Scientist: Which surface does this minibinder cover? The target is a DUF3224 domain-containing protein from the Terrabacteria group, possibly just one domain of it.

Target: MTGATVQKTTGSFQVTSMEEDTYQPLDGGGKLTRARGDQRFSGDVQGDGHVEWLMCYRPDGSAKFVGHQLMRCSIDGRSGTFVIEANGEFDGGASEGAWQIVPGSGTGDLIGIQGEGGFEARSGPNASYHLDVAFG

Starting binder: NNRVKVDLEDEDAVEDVLRRYRRARANGGDGADDDDEDDVAYAYISGFLLHQLYAALERFRARRQ

Predicted starting complex, target first:
């Protein structure tokens, strides 16, 4: 990353609402679903997220997912929005995923935001995240 | 519609969804016994949503300590 200062962020989030529906059962007991949810972020990222994920469940109840996450938040005093492209795995009791900021999606004081990170949501009340960002 | 939506900050809502889920699973998804013929959708709650429901319960418990 040339000419840009990388800011490392960490923290936690809670899922505050969730909606899921099956749009395609699969032979063998798997299924395709849409999952939509809201998140509240704490730590270095402060604000809200909204996810729209497509889940592919295997017959054993594990799943892979892809989707978008709209952030409305503040980072280091900069407020605005941006979009994260997410992909990951649910193993039946925990999930983890990778995050890539969609270039050009930043608004407000977050214009020019780029970066990547991920999250882990194990058994328990909160998920943890890291997101490395740069502006420019 | 097989759509289930829940406010995960509302403890009564979370417990109600879980109660309906358990009842629908016990009845094989027909829900014919009582006042809730609409419980068919709750039998199809996926593991991911179920995980979020249990995570919410953990948060409620932690707040009462």
């Amino acid at each position: 990353m040339t000419g840009a200062t990388v800011q490392k962020t960490t923290g936690s989030f809670q899922v505050t609402s969730m909606e899921e529906d099956t749009y395609q059962p699969l032979d063998g007991g798997g299924k395709l679903t849409r999952a939509r949810g809201d998140q509240r972020f704490s730590g270095d990222v402060q604000g809200d997220g909204h996810v729209e994920w497509l889940m592919c469940y295997r017959p054993d109840g594990s799943a892979k997912f892809v989707g978008h996450q709209l952030m409305r938040c503040s980072i280091d005093g900069r407020s605005g929005t941006f979009v994260i492209e997410a992909n990951g795995e649910f193993d039946g009791g925990a999930s983890e995923g990778a995050w890539q900021i969609v270039p050009g999606s930043g608004t407000g004081d977050l214009i020019g935001i780029q970066g990547e990170g991920g999250f882990e949501a194990r058994s328990g009340p909160n998920a943890s995240y890291h997101l490395d960002v740069a502006f420019g | 519609n097989n759509r289930v939506k829940v406010d995960l900050e509302d403890e009564d809502a979370v417990e109600d969804v879980l109660r309906r889920y358990r009842r629908a699973r016990a009845n094989g998804g027909d829900g014919a016994d009582d006042d809730d013929e609409d419980d068919v959708a709750y039998a199809y709650i996926s593991g991911f949503l179920l995980h979020q429901l249990y995570a919410a319960l953990e948060r409620f418990r932690a707040r009462r300590q």

Colleague: It covers an exposed strand edge, Q14 to T22 of the target, the adjoining sheet face, and loops around target G93 and P125. The binder lays its first strand along that edge and its third helix across the face. All structures and binding effects here are computer predictions, not laboratory measurements.

Scientist: Call the best design so far the template. What happens in a round with the binder replacements V4I, D7E, F48L and A55K?

Colleague: V4 pairs its backbone with target E20, D7 grazes T16, F48 rests on M18, W53, M55 and F90, and A55 brushes G124 and P125. The set is predicted to be tolerated, with no real gain, so the template stays. L48 keeps the hydrophobic contacts and K55 hydrogen-bonds to the backbone of target R122 and G124, but I4 loses the pairing. Gains and losses may cancel.

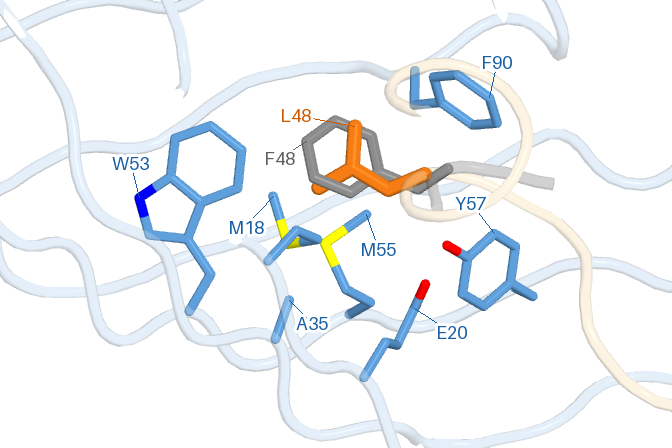
F48L near target M18, W53, M55 and F90, with the old side chain gray, the new one orange and target residues blue. Dashes in these pictures mark polar contacts in a single prediction; the text goes by what most predictions agree on, which may be fewer bonds.

Scientist: What about V4T, E9A and F48R?

Colleague: Alongside the V4 and F48 contacts, this involves E9's salt bridge to target R40. The modelled interaction gets much weaker, and no reliable pose emerges. Putting a charge in the hydrophobic patch and removing the bridge are both plausible causes.

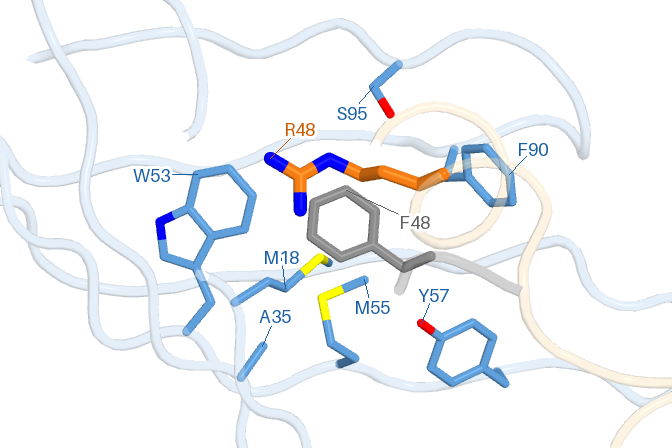
F48R among target M18, W53, M55 and F90.

Scientist: And D7H, L8N, Y44E and F48L?

Colleague: L8 lies against target V15, T16 and S17, pairing with T16's backbone. D7 skims T16, Y44 skims K31, and F48 covers the hydrophobic patch. Predicted affinity is lower. N8 and L48 keep the same neighbors, but E44 has no lasting contact, and binder V4's pairing and S46's packing on target Y57 disappear. The strand may be seated less well.

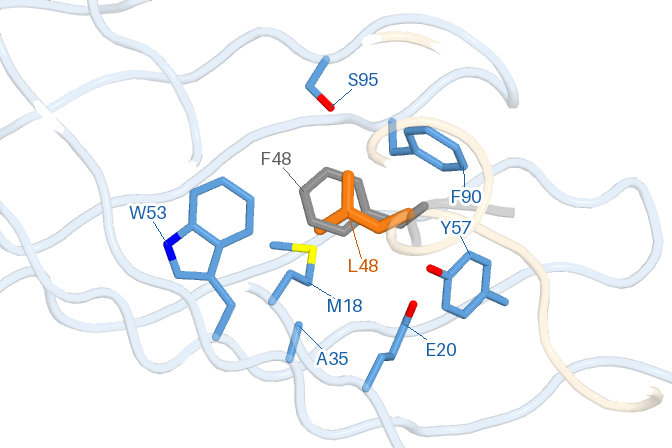
F48L beside target M18, E20, W53, Y57 and F90.

Scientist: Suppose the replacements are L8S, S46Y and R59I.

Colleague: L8 sits on the strand edge, S46 hydrogen-bonds to target K31 and touches Y57, and R59 bonds to the backbones of target V15 and P125. This is computed to be highly unfavorable, with no dependable placement. Tyrosine may crowd serine's niche, and isoleucine's side chain cannot donate arginine's hydrogen bonds.

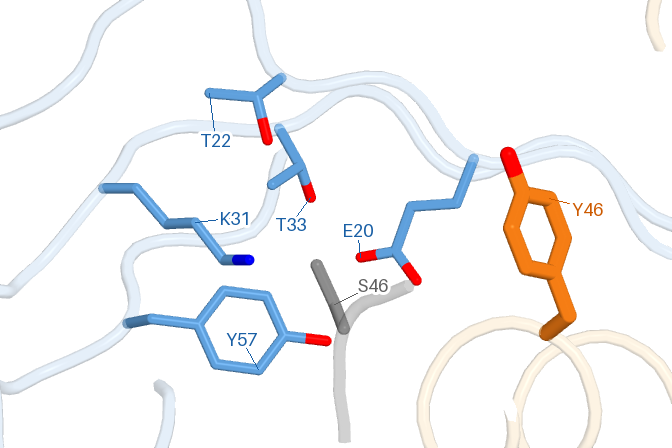
S46Y overlaid on the template's pose, near target E20, K31 and Y57.

Scientist: How do E9D, D33S and Q52L fare?

Colleague: E9 bridges to target R40, D33 has no lasting target contact, and Q52 touches V15. The modelled interaction gets stronger, and all three enter the template. D9 keeps the bridge, while L52 reaches target M18 as well as V15, plausibly a better match for these nonpolar residues. Binder N2 now pairs with target T22, and S46 trades its K31 bond for bonds to E20 and Y57. No replacement can claim sole credit.

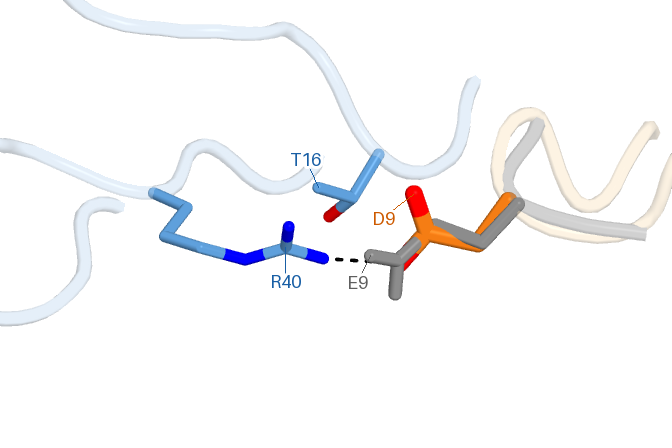
E9D with target T16 and R40.

Scientist: What do V40G, G47P and H51P do?

Colleague: V40, in the second helix, stays off the target. G47 grazes target F90, while H51 rests on it and bonds to G93's backbone. The combination is predicted to be severely damaging, leaving the pose uncertain. Proline lacks the backbone hydrogen a helix needs, and glycine loosens helices, so the fold itself may suffer.

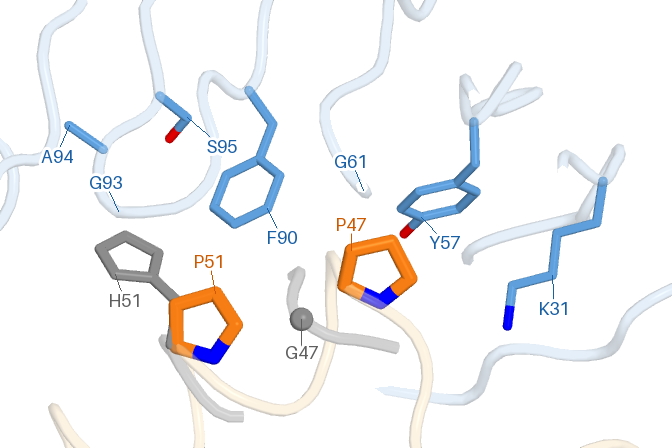
H51P and G47P overlaid on the template's pose, near target F90 and G93.

Scientist: Next, V4I, K5H, D7E and R59Q?

Colleague: V4 pairs with target E20, K5 leans on E19, D7 brushes T16, and R59 holds the V15 and P125 backbones. The variant scores below the template. I4 and H5 preserve their contacts, but Q59 bonds to target Q14 in place of those backbones, and binder N2's pairing goes. Glutamine may be too short to span strand and loop.

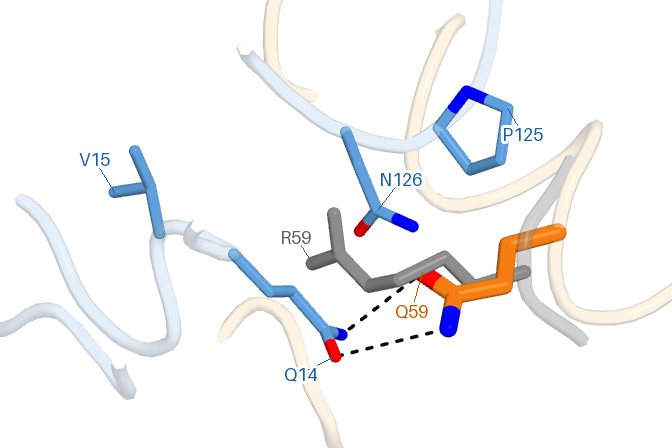
R59Q with target Q14, V15, P125 and N126.

Scientist: How about N1H, N2H and L8W?

Colleague: N1 grazes target D21 and T22, N2 pairs with T22, and L8 lies along V15 to S17. Predicted affinity is far lower, and the binder has no settled position. Tryptophan may be too bulky beside the paired strands, though the histidines could also contribute.

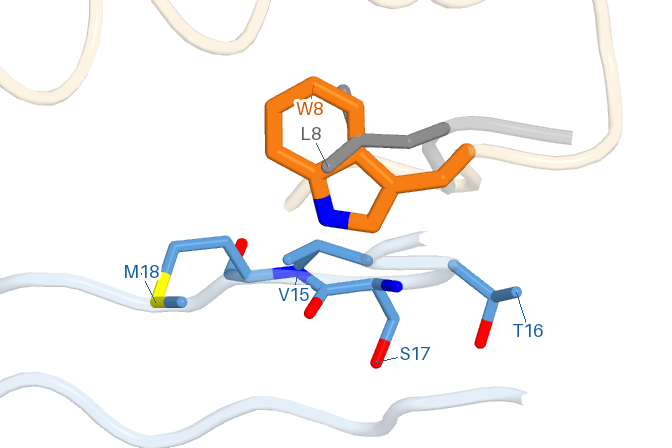
L8W overlaid on the template's pose, beside target V15 to M18.

Scientist: And N1Q, D9Q and F48M?

Colleague: N1 hardly contacts the target, D9 bridges to R40, and F48 sits on W53, M55, Y57 and F90. The modelled interaction becomes far weaker. Neutral Q9 still touches target T16 but loses the salt bridge, a likely cost. M48 keeps much of the packing, while binder N2 lets go of target T22 and E58 leaves the P125 loop.

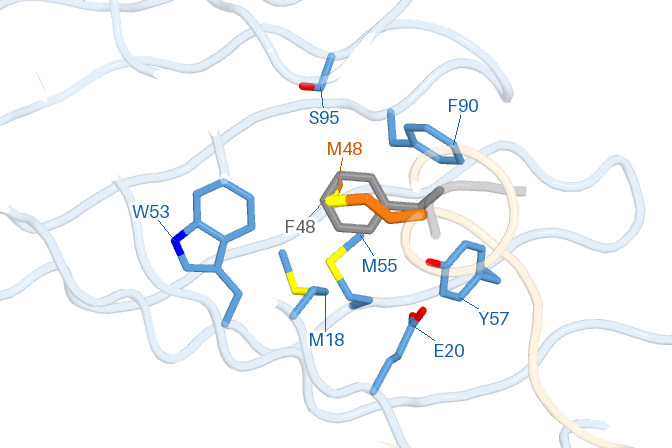
F48M with target W53, M55, Y57 and F90.

Scientist: What follows from F48M, L49E and E58A?

Colleague: F48 covers the hydrophobic patch, L49 touches target M18, and E58 lies against G124 and P125. The result is computed to be very unfavorable, without a trustworthy pose. A carboxylate beside nonpolar M18 and near acidic E20 looks costly, although methionine at 48 appears in both this and the previous setback.

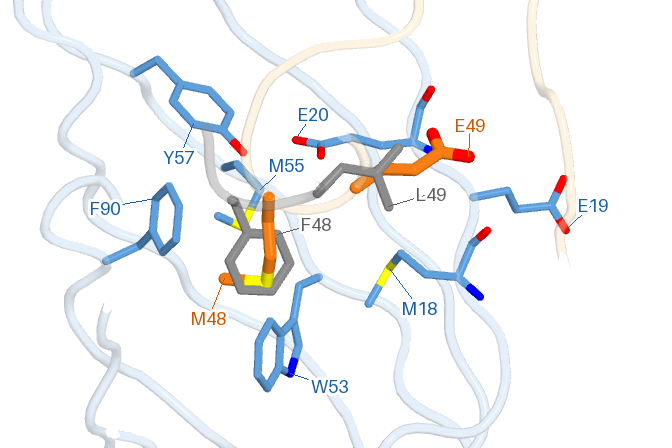
F48M and L49E near target M18, E20, W53 and M55.

Scientist: Consider D10S, D16E, Y21R and A62L.

Colleague: None of these binder residues steadily touches the target. The set is predicted to be advantageous and becomes the template. Only L62 gains a contact, against target P125, whose nonpolar ring suits leucine. That may explain the gain, though the others could act through the binder's fold.

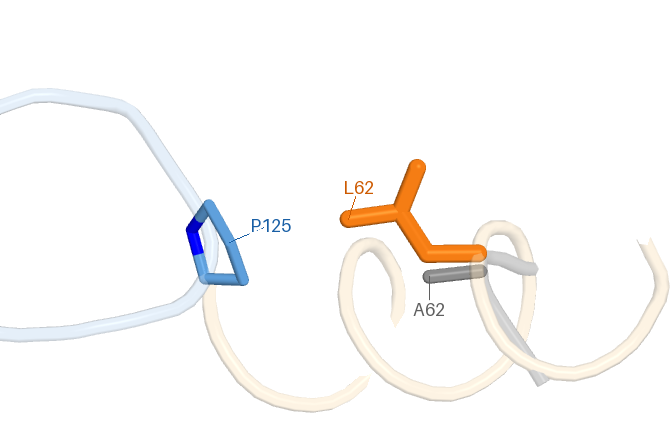
A62L beside target P125.

Scientist: What about L8F, S46Q and F48Y?

Colleague: L8 lines the strand edge, S46 bonds to target E20 and Y57, and F48 lies on W53, M55, Y57 and F90. This scores far below the template, with no convincing arrangement of the complex. Each replacement enlarges an interface side chain, so crowding is a reasonable guess.

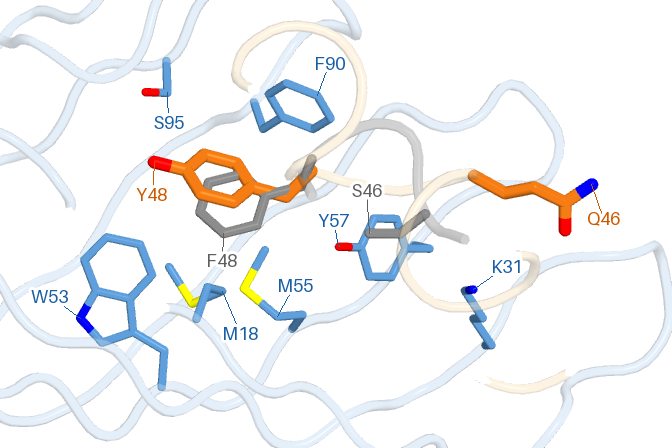
F48Y and S46Q near target K31, W53, Y57 and F90.

Scientist: And G47Y, E58Y, R59Q and L62A?

Colleague: G47 skims target F90. E58, R59 and L62 all touch P125, with R59 also bonding to V15's backbone. Predicted affinity is much lower. Y47 meets target G61, Y58 and A62 have no steady partner, Q59 bonds to N126 instead, and binder F48 loses W53. The helix seems to shift and release the P125 loop.

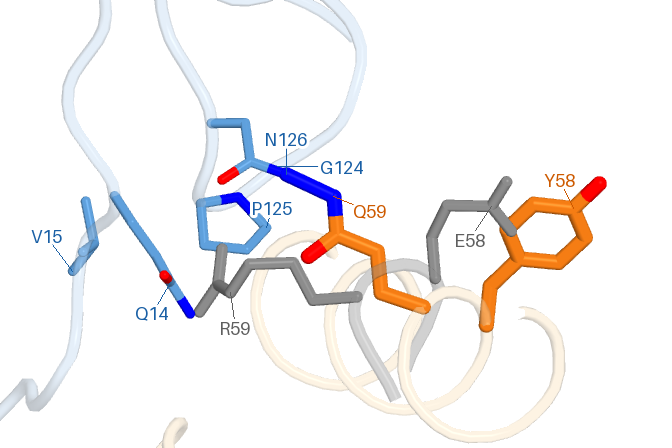
R59Q and E58Y near target Q14, V15, P125 and N126.

Scientist: How do R3N, V6M and A55K turn out?

Colleague: R3 forms a salt bridge with target E19, V6 pairs with M18, and A55 touches P125. The modelled interaction gets considerably weaker. N3 hydrogen-bonds to E19, M6 keeps the pairing, and K55 reaches target A121 and G124, while binder H51 loses its G93 bond. These modest shifts do not clearly explain so large a drop.

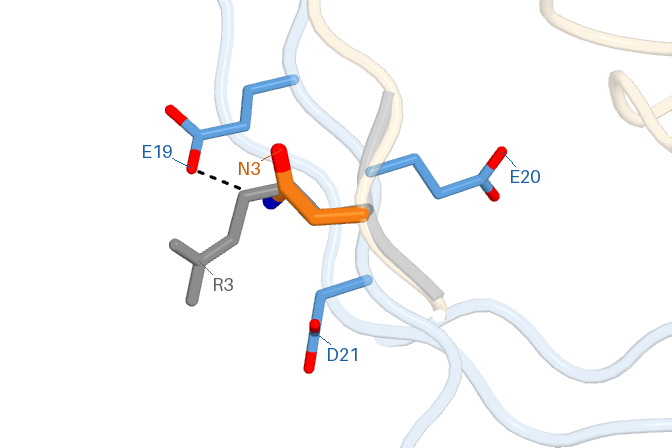
R3N with target E19, E20 and D21.

Scientist: What of N1S, R3S, H51F and L62A?

Colleague: N1 is free of the target, R3 bridges to E19, H51 bonds to G93 and touches F90, A94 and A121, and L62 rests on P125. Predicted affinity is essentially unchanged, so the template stays. S3 hydrogen-bonds to E19, suggesting the salt bridge is dispensable. F51 loses the bond but also packs against target G93 and R122, perhaps offsetting the P125 contacts lost at binder positions 55 and 62.

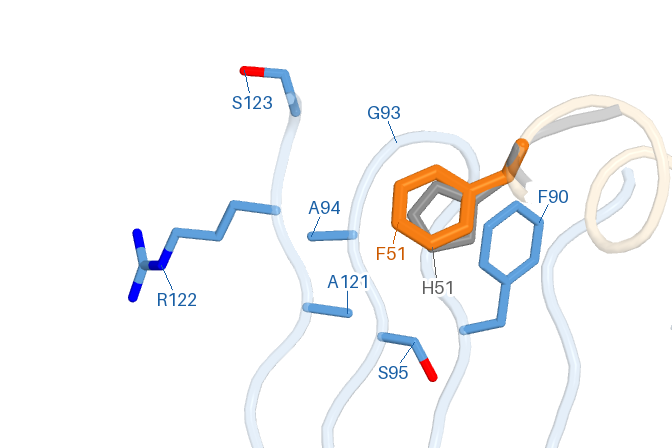
H51F among target F90, G93, A94, A121 and R122.

Scientist: And R3S, Y44N and Y54E?

Colleague: R3 bridges to target E19 and touches D21, Y44 bonds through its backbone to K31, and Y54 has no steady target contact. The set is computed to be favorable and is carried forward. S3 hydrogen-bonds to E19 and still touches D21, N44 keeps the K31 bond, and E54 stays off the target. The contacts leave this gain unexplained.

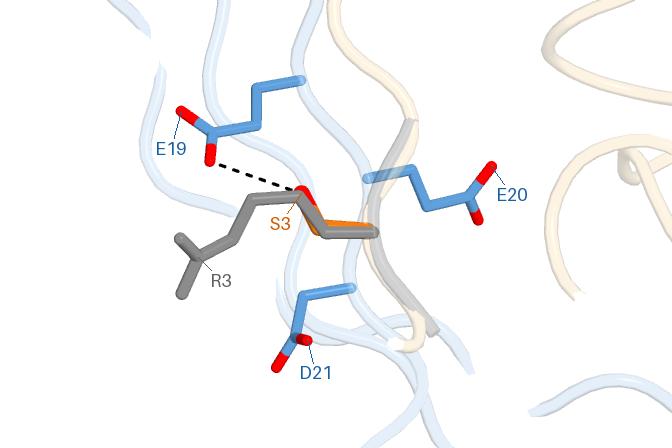
R3S with target E19, E20 and D21.

Scientist: Which design is best overall?

Colleague: That one. It carries R3S, E9D, D10S, D16E, Y21R, D33S, Y44N, Q52L, Y54E and A62L. Its predicted interface is confident, and its modelled interaction is far stronger than the starting binder's.

Final binder: NNSVKVDLDSEDAVEEVLRRRRRARANGGDGASDDDEDDVAYANISGFLLHLLEAALERFRLRRQ

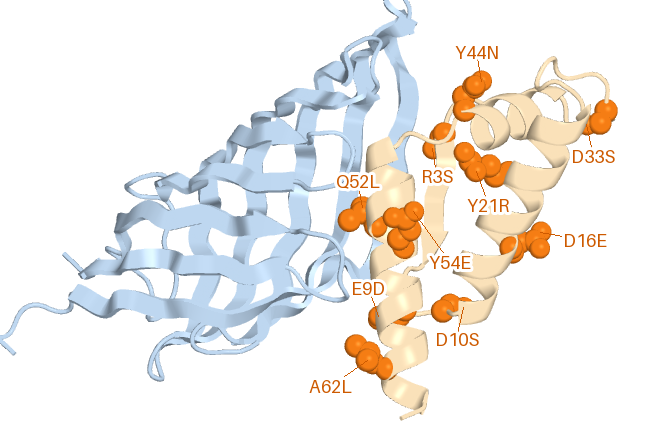
The final complex, with the target pale blue, the binder pale orange and side chains that differ from the start as orange spheres.

Scientist: So what does this target want from a binder?

Colleague: The predictions favor a strand whose backbone at binder positions 2, 4, 6 and 8 pairs with target T22, E20, M18 and T16. They favor leucine at 8, an acid at 9 for target R40, and a small serine at 46 for E20 and Y57. Serine at 3 suffices for E19.

On the helix, they favor phenylalanine at 48 over the target's W53, M55, Y57 and F90, with leucine a possible substitute, and leucines at 49 and 52 for M18 and V15. Histidine or perhaps phenylalanine suits 51, beside F90. Around target P125, they favor glutamate at 58, arginine's long hydrogen-bonding reach at 59 and leucine at 62.

Since replacements come in groups, the warnings are inferences, but the predictions argue against charges at 48 or 49, extra bulk at 8 or 46, prolines in the binding helix, and giving up the acid at 9 or the arginine at 59.